Researcher: The target is an Excalibur calcium-binding domain-containing protein from Deinococcus, possibly just one domain of it. What is the site like?

Modeller: It is mostly loops, with a little helix and strand. All structures and effects on binding here are computed, and none is measured.

Researcher: The target sequence is MRKTLFALSTLFLLPSALALPGETRAVARLHAKPDAGSAVLLTLKADTPLDIRTCTAGLKGWCQVTAQKKTGYVPRSQVYGKGNCAELIAVGLRDLQPGEASYNKSRDRDGDGKGCDKVP

The starting minibinder, 89 residues long, is SEYYELIRRFVRELYSEMPEDRKEVFREESEEILEDFEGAESVSEDDYRMLAAFFNNVIENFFGDDRRLERRLKRALSRFLEEFRRAMQ

Backbone model:
């Protein structure tokens, strides 16, 4: 008798957030921790592709990103997220201020200085 | 501190060029940046890069519709950053 073994597909319970495509817009440093005093893993040139996993709130926040096969942290203001506001909000790129790389006028339709403050 | 005063001077220069309906947004954001430098004795490379990116983004986002003004203000930013870097040394 042949024993049929079902392959056990174990889905790890990972965070369901999808990585958001993005890029640097200037030279940026990829840190080991969300802290400017932490080790620098890489120095990223302008226009380096990023996979953005999550960002903390505010102008002084940090984004966890993967760049050049390394995962680390970049100051949020130096990260440009590609996508619509719903996609940016899903990774925490909301309430964008004009001093942030992710801010633009199309993301701040009411002109109140907060880009992606509401899902359309 | 010398850092705080340099930043505050450049903030005032940008503020003077702002359309009236954008001044409050910029004032609030620039005050948030200035808080980190009040009384600062030293400035890290990451602080410098954050500041450079901040002002570059502000100039593009507030003045991008006026190409002559935007270019003039980016030249002013370059001079500010040179002066700021010298103060860091």
């Amino acid at each position: 008798m042949r024993k049929t073994l079902f392959a056990l597909s174990t889905l790890f319970l990972l965070p369901s957030a999808l990585a958001l495509p993005g890029e640097t817009r200037a030279v940026a440093r990829l840190h080991a921790k969300p802290d400017a005093g932490s080790a620098v893993l890489l120095t990223l040139k302008a226009d380096t592709p990023l996979d953005i996993r999550t960002c903390t709130a505010g102008l002084k926040g940090w984004c966890q990103v993967t760049a050049q096969k390394k995962t680390g942290y970049v100051p949020r203001s130096q990260v440009y997220g590609k996508g619509n506001c719903a996609e940016l909000i899903a990774v925490g790129l909301r309430d964008l201020q004009p001093g942030e790389a992710s801010y633009n006028k199309s993301r701040d339709r009411d002109g109140d200085g907060k880009g992606c403050d509401k899902v359309p | 501190s010398e850092y705080y005063e340099l930043i505050r001077r450049f903030v005032r220069e940008l503020y003077s060029e702002m359309p009236e309906d954008r001044k409050e947004v910029f004032r609030e954001e620039s005050e948030e940046i200035l808080e980190d430098f009040e009384g600062a004795e030293s400035v890290s490379e990451d602080d410098y890069r954050m500041l450079a990116a901040f002002f570059n983004n502000v100039i593009e986002n507030f003045f991008g519709d006026d190409r002559r003004l935007e270019r003039r203000l980016k030249r002013a930013l370059s001079r500010f950053l040179e002066e700021f870097r010298r103060a860091m040394q």

It faces the site with its second and third helices. What does N56R, in the third, do?

Modeller: The modelled interaction is essentially unchanged. The binder's Asn56 has no consistent contact, and arginine only grazes target Arg25. Binder Asn57 gains a hydrogen bond to the backbone of target Ser77, but the starting design remains the running best.

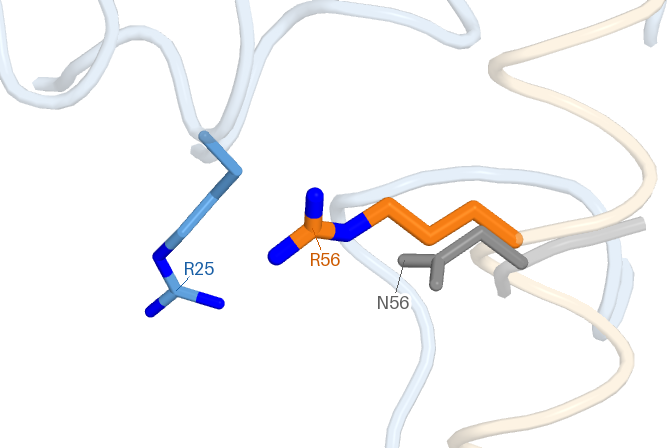
N56R beside target Arg25, with the old side chain gray, the new one orange and target residues blue. These views use one predicted model apiece and draw its polar contacts as dashes; the text goes by what most predictions agree on, which may be fewer bonds.

Researcher: What about V25I, in the second helix?

Modeller: The modelled interaction gets stronger. The binder's Val25 rests against target Pro98 and Gly113, and isoleucine reaches Asp112 as well. Its extra carbon probably covers this loop more fully, although binder Glu32 loses a hydrogen bond to target Gln97. This variant becomes the running best.

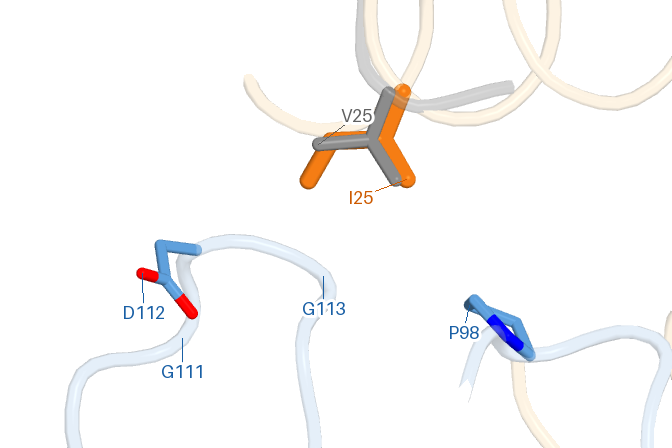
V25I with target Pro98, Gly111, Asp112 and Gly113.

Researcher: And A53L, in the third helix?

Modeller: That makes the modelled interaction much weaker. The binder's Ala53 only brushes target Gln78 and Gly99. Leucine presses against Gln78, while binder Asn57 loses contact with target Glu100. The larger side chain may prop the helix away from the loop, so alanine stays.

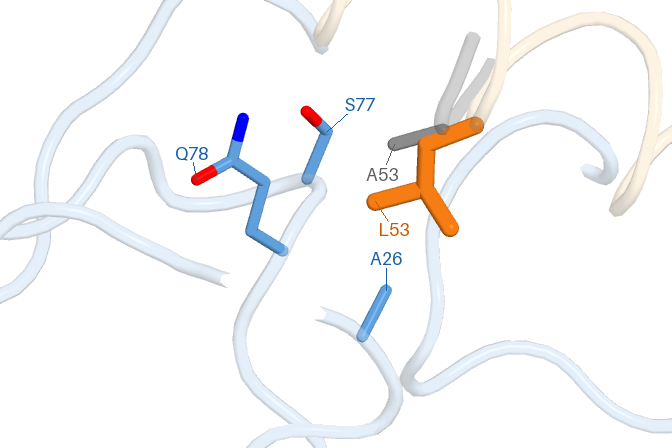
A53L with target Ala26, Ser77 and Gln78.

Researcher: What happens with E29Q, in the second helix?

Modeller: The modelled interaction weakens sharply. The binder's Glu29 lies against target Leu59, Gln97 and Pro98 and hydrogen-bonds to the Gly99 backbone. Glutamine keeps that bond and the Gln97 contact but loses Leu59 and Pro98, and binder Ile25 leaves target Asp112. The two side chains are nearly the same size, which suggests that the carboxylate matters. Glu29 is kept.

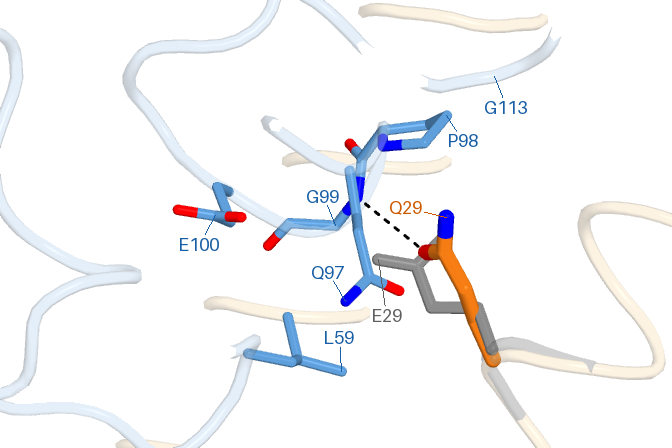
E29Q with target Leu59 and Gln97 through Glu100.

Researcher: How does E35W/D46N fare, with a swap in each of those helices?

Modeller: It gives a much weaker modelled interaction. Tryptophan gives up binder Glu35's salt bridge with target Lys60 and finds no lasting partner. The binder's Asp46 has a salt bridge with target Arg29 and a hydrogen bond to His31, whereas asparagine retains only the contact with target Ala36. Losing charge pairs may outweigh small gains elsewhere, but neither swap can be singled out, and both are dropped.

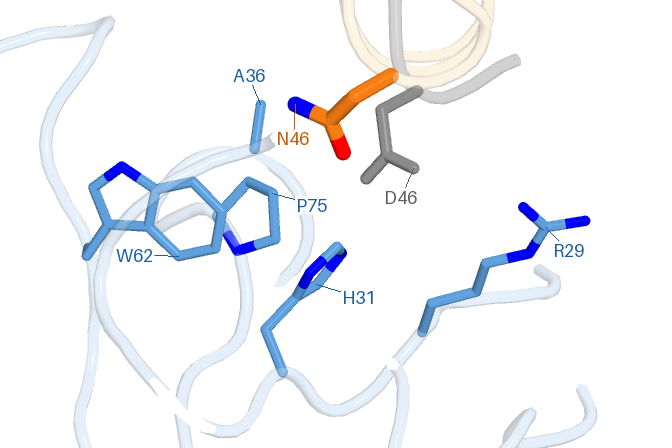
D46N with target Arg29, His31 and Ala36.

Researcher: What does E32P do in the second helix?

Modeller: The modelled interaction gets weaker. The binder's Glu32 sits against target Leu59 and Lys60, with a backbone hydrogen bond to the lysine. Proline hardly reaches Lys60, and binder Glu35's salt bridge goes too. Lacking a backbone NH, proline may also distort the helix. The running best is unchanged.

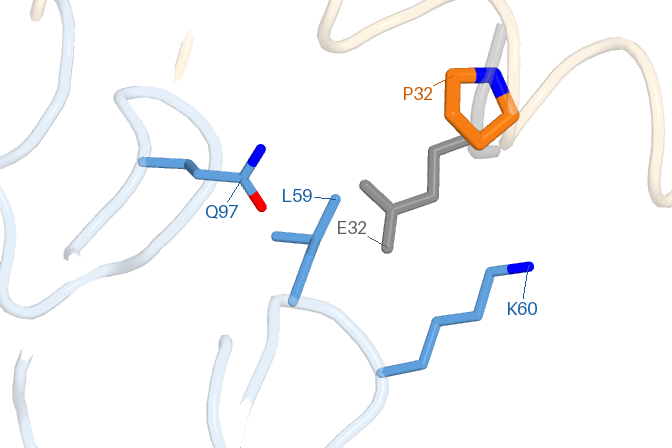
E32P with target Leu59, Lys60 and Gln97.

Researcher: Suppose E29Q is paired with a third-helix swap, as E29Q/V58L?

Modeller: The modelled interaction is far weaker, and the binder cannot be placed reliably. Its Val58 lightly touches target Pro98 and Gly99, so leucine might crowd the loop that Glu29 holds. But E29Q is already costly alone, leaving leucine's effect unknown. Neither is kept.

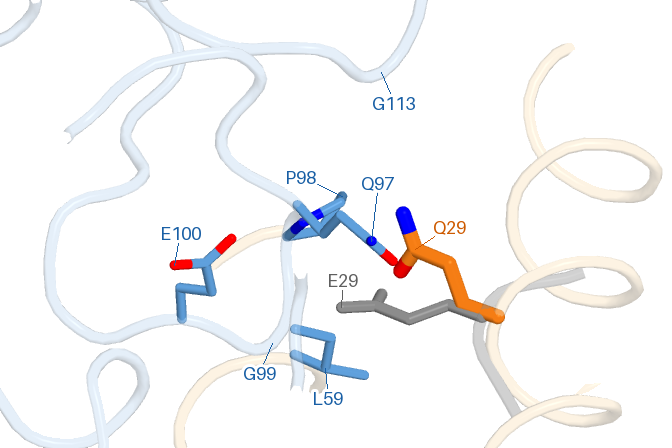
E29Q with target Leu59 and Gln97 through Glu100.

Researcher: And E29N/E32T?

Modeller: This also weakens the modelled interaction greatly, with no dependable arrangement to inspect. Both binder glutamates become shorter and neutral, and may no longer reach target Leu59, Lys60 and the Gly99 backbone. Their effects cannot be separated, and both glutamates stay.

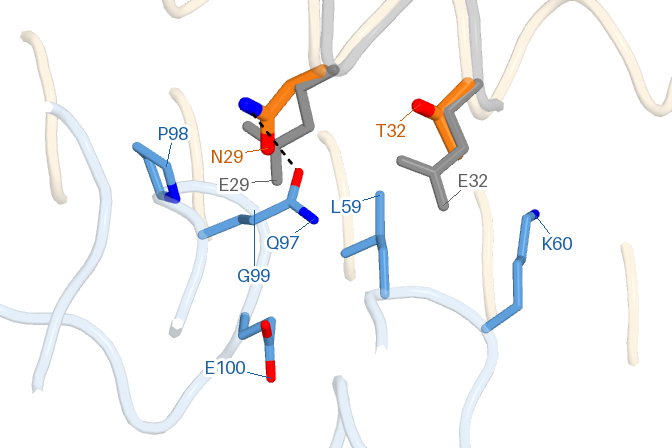
E29N/E32T with target Leu59, Lys60 and Gln97 through Glu100.

Researcher: What about E32W on its own?

Modeller: The modelled interaction falls off steeply, and the binder's placement is uncertain. A bulky, neutral ring may not fit where its Glu32 meets target Leu59 and Lys60. Like proline and threonine, it also removes an acid near that lysine. The swap is discarded.

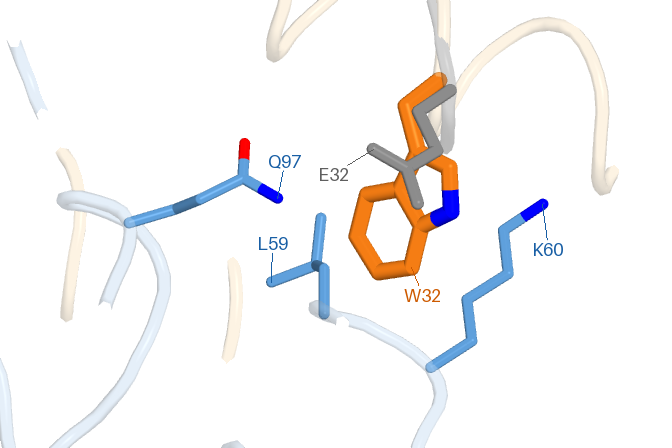
E32W overlaid on the earlier design's pose, with target Leu59, Lys60 and Gln97.

Researcher: What does I25E do?

Modeller: It weakens the modelled interaction. Of binder Ile25's contacts with target Pro98, Asp112 and Gly113, glutamate keeps only Gly113. A carboxylate is probably a poor match for a proline ring and a nearby aspartate, so isoleucine remains.

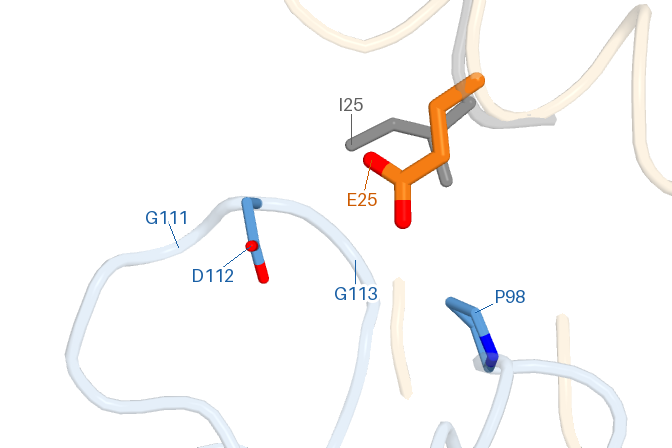
I25E with target Pro98, Gly111, Asp112 and Gly113.

Researcher: How about M50I/N57Q, both in the third helix?

Modeller: The modelled interaction gets much weaker, and no trustworthy complex emerges. The binder's Met50 only skims target Gln78, but its Asn57 nestles against Gly99 and Glu100 and hydrogen-bonds to the Gly99 backbone. Glutamine's extra carbon could misplace that amide, though isoleucine may contribute too. Both are dropped.

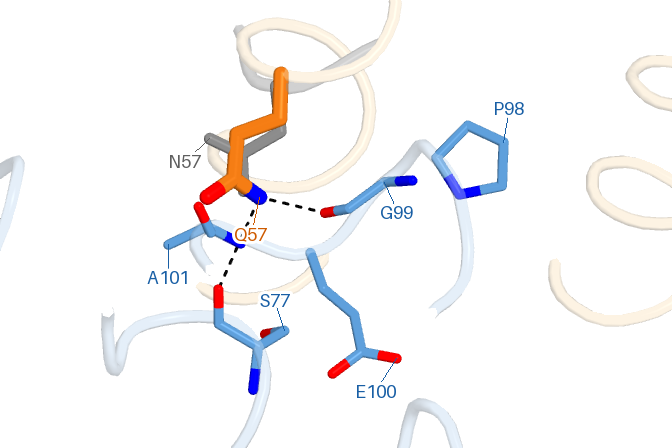
N57Q with target Ser77 and Pro98 through Ala101.

Researcher: And N57F by itself?

Modeller: Here the modelled interaction is far weaker, again without a reliable placement. Phenylalanine is larger than the binder's Asn57, and its side chain cannot hydrogen-bond to the target backbone. Together with the previous variant, this suggests a spot suited to a short polar group. Asn57 stays.

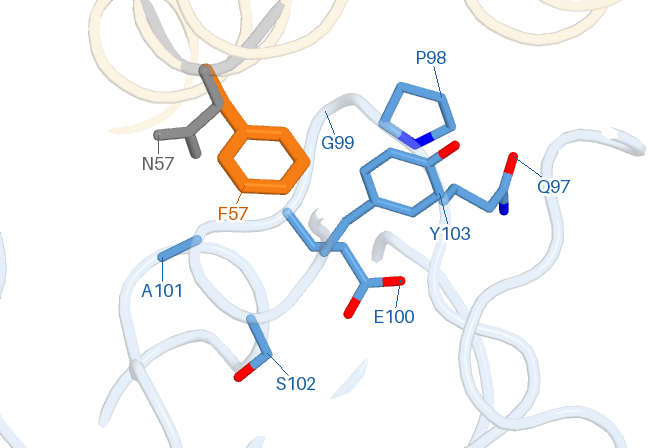
N57F overlaid on the earlier design's pose, with target Gln97 through Tyr103.

Researcher: What about V43L, in the loop between the two helices?

Modeller: The modelled interaction strengthens. Neither valine nor leucine makes a consistent contact with the target, so contacts do not explain it. Leucine might help the binder's own packing, but that is conjecture. This is the new running best, carrying V25I/V43L.

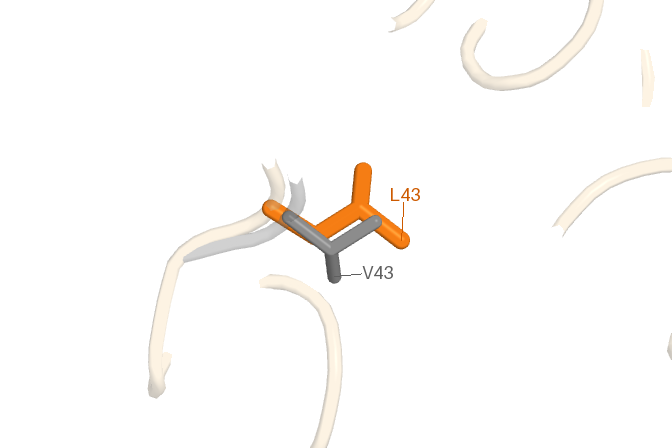
V43L, with no target residue close enough to be drawn.

Researcher: What comes of M50Y/F62L, in the third helix?

Modeller: A stronger modelled interaction. Where the binder's Met50 skims target Gln78, tyrosine hydrogen-bonds to the Leu59 backbone and lies against Pro75. Leucine keeps binder Phe62's contact with target Pro98, which binder Asn61 now also touches, while binder Asp65 loses its salt bridge with target Lys105. Tyrosine's reach and hydroxyl offer a plausible explanation, but the credit belongs to the pair. Both join the running best.

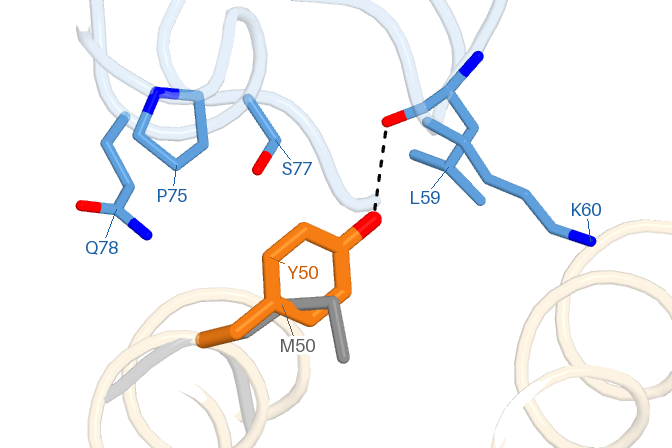
M50Y with target Leu59, Lys60, Pro75, Ser77 and Gln78.

Researcher: And D36E/F54V, in the second and third helices?

Modeller: With these the modelled interaction gets stronger. Glutamate preserves binder Asp36's salt bridge with target Lys60, and valine keeps binder Phe54's contact with target Leu59 but not Gly99. The binder's Tyr50 now leans on target Leu59, its Glu28 pairs with target Lys114, and its Ile25 shifts from target Pro98 and Asp112 to Gly111. A longer acid and a smaller hydrophobic group may together let the helices settle differently. Both enter the running best.

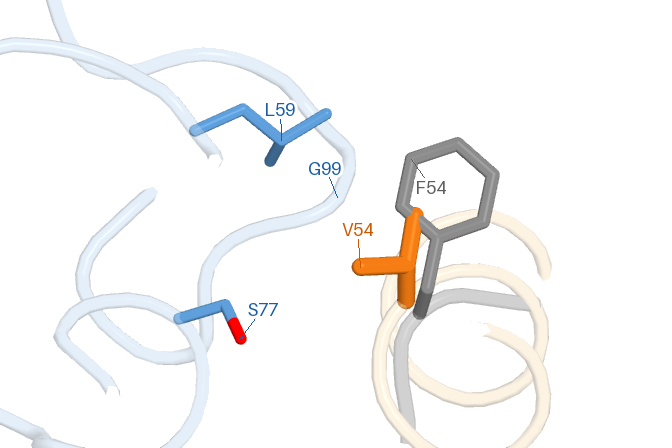
F54V with target Leu59, Ser77 and Gly99.

Researcher: What about R22A/E36V, both in the second helix?

Modeller: The modelled interaction becomes much weaker. Alanine removes binder Arg22's positive charge from near target Lys105 and makes no contact itself. Valine still touches target Lys60 but cannot form binder Glu36's salt bridge, and binder Val54 loses target Leu59. The missing bridge is a plausible cause, though neither swap is isolated. Neither is adopted.

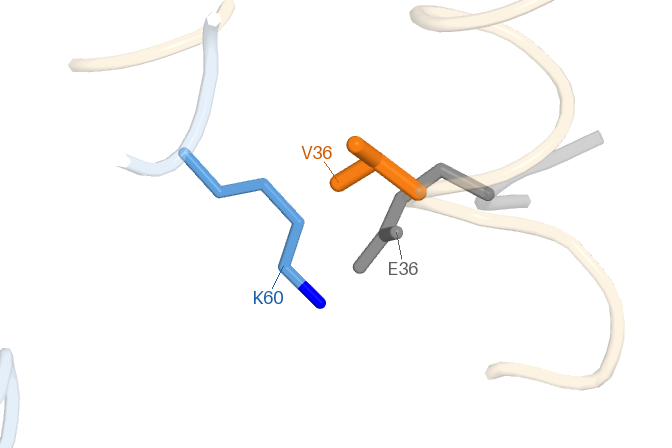
E36V with target Lys60.

Researcher: How does E28I/V54I do?

Modeller: The modelled interaction weakens. Replacing the binder's Glu28 removes its salt bridge with target Lys114. Binder Ile54 touches target Gly99 as well as Leu59, but binder Glu36 loses its bridge to target Lys60 and binder Tyr50 leaves Leu59. Lost charge, added bulk or both could be responsible. The running best stands.

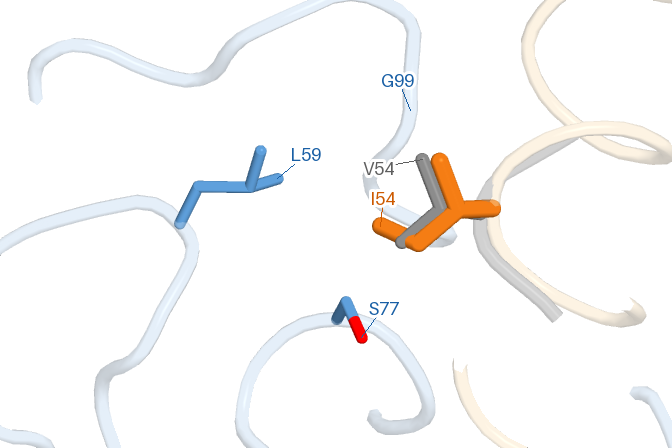
V54I with target Leu59, Ser77 and Gly99.

Researcher: And E28W/V54K?

Modeller: They leave the modelled interaction far weaker, with no credible placement. Tryptophan cannot form binder Glu28's salt bridge with target Lys114, and lysine would put a charge where binder Val54 meets the hydrophobic target Leu59. Either could be costly, and both are discarded.

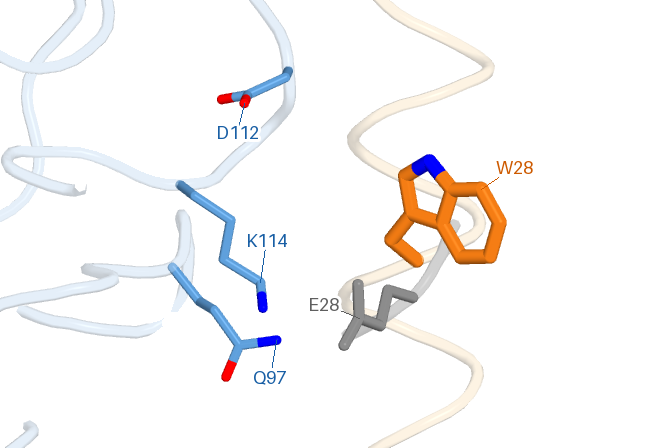
E28W overlaid on the earlier design's pose, with target Gln97, Asp112 and Lys114.

Researcher: Which design is best overall?

Modeller: The one carrying V25I/D36E/V43L/M50Y/F54V/F62L. Its modelled interaction is much stronger than the starting design's, and its interface is predicted with confidence.

Its sequence is SEYYELIRRFVRELYSEMPEDRKEIFREESEEILEEFEGAESLSEDDYRYLAAVFNNVIENLFGDDRRLERRLKRALSRFLEEFRRAMQ

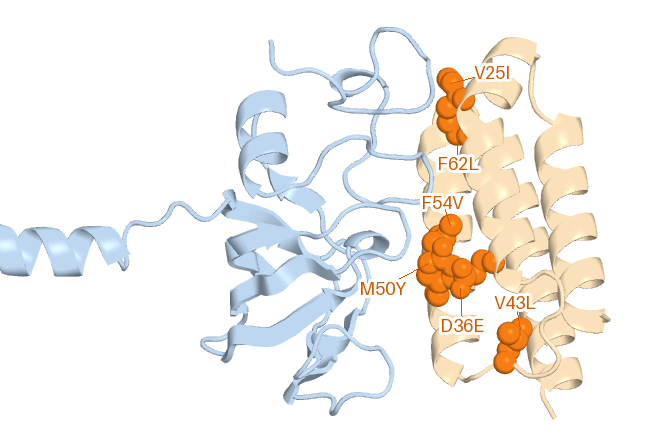
The whole final complex, with the target pale blue, the binder pale orange and side chains that differ from the start as orange spheres.

Researcher: So what does this target want from a binder?

Modeller: The predictions favor polar groups that meet the exposed backbone of the target's Pro98 to Glu100 loop, supplied by the binder's Glu29, Asn57 and Asn61. Around them, they favor hydrophobic cover: binder Ile33, Tyr50 and Val54 on target Leu59, binder Val58 and Leu62 on target Pro98, and binder Ile25 on target Gly111 and Gly113. At the edges they favor acids, with binder Glu36 facing target Lys60, Glu28 facing target Lys114 and Glu32 hydrogen-bonding to target Gln97, although the evidence for Glu28 and Glu36 comes from paired swaps. Leucine is preferred at binder position 43 for reasons that remain unclear.

On the binder, the predictions argue against neutralizing Glu29, enlarging Ala53 or Asn57, putting proline or tryptophan at position 32, or placing an acid at position 25. More tentatively, position 54 is best kept small and uncharged.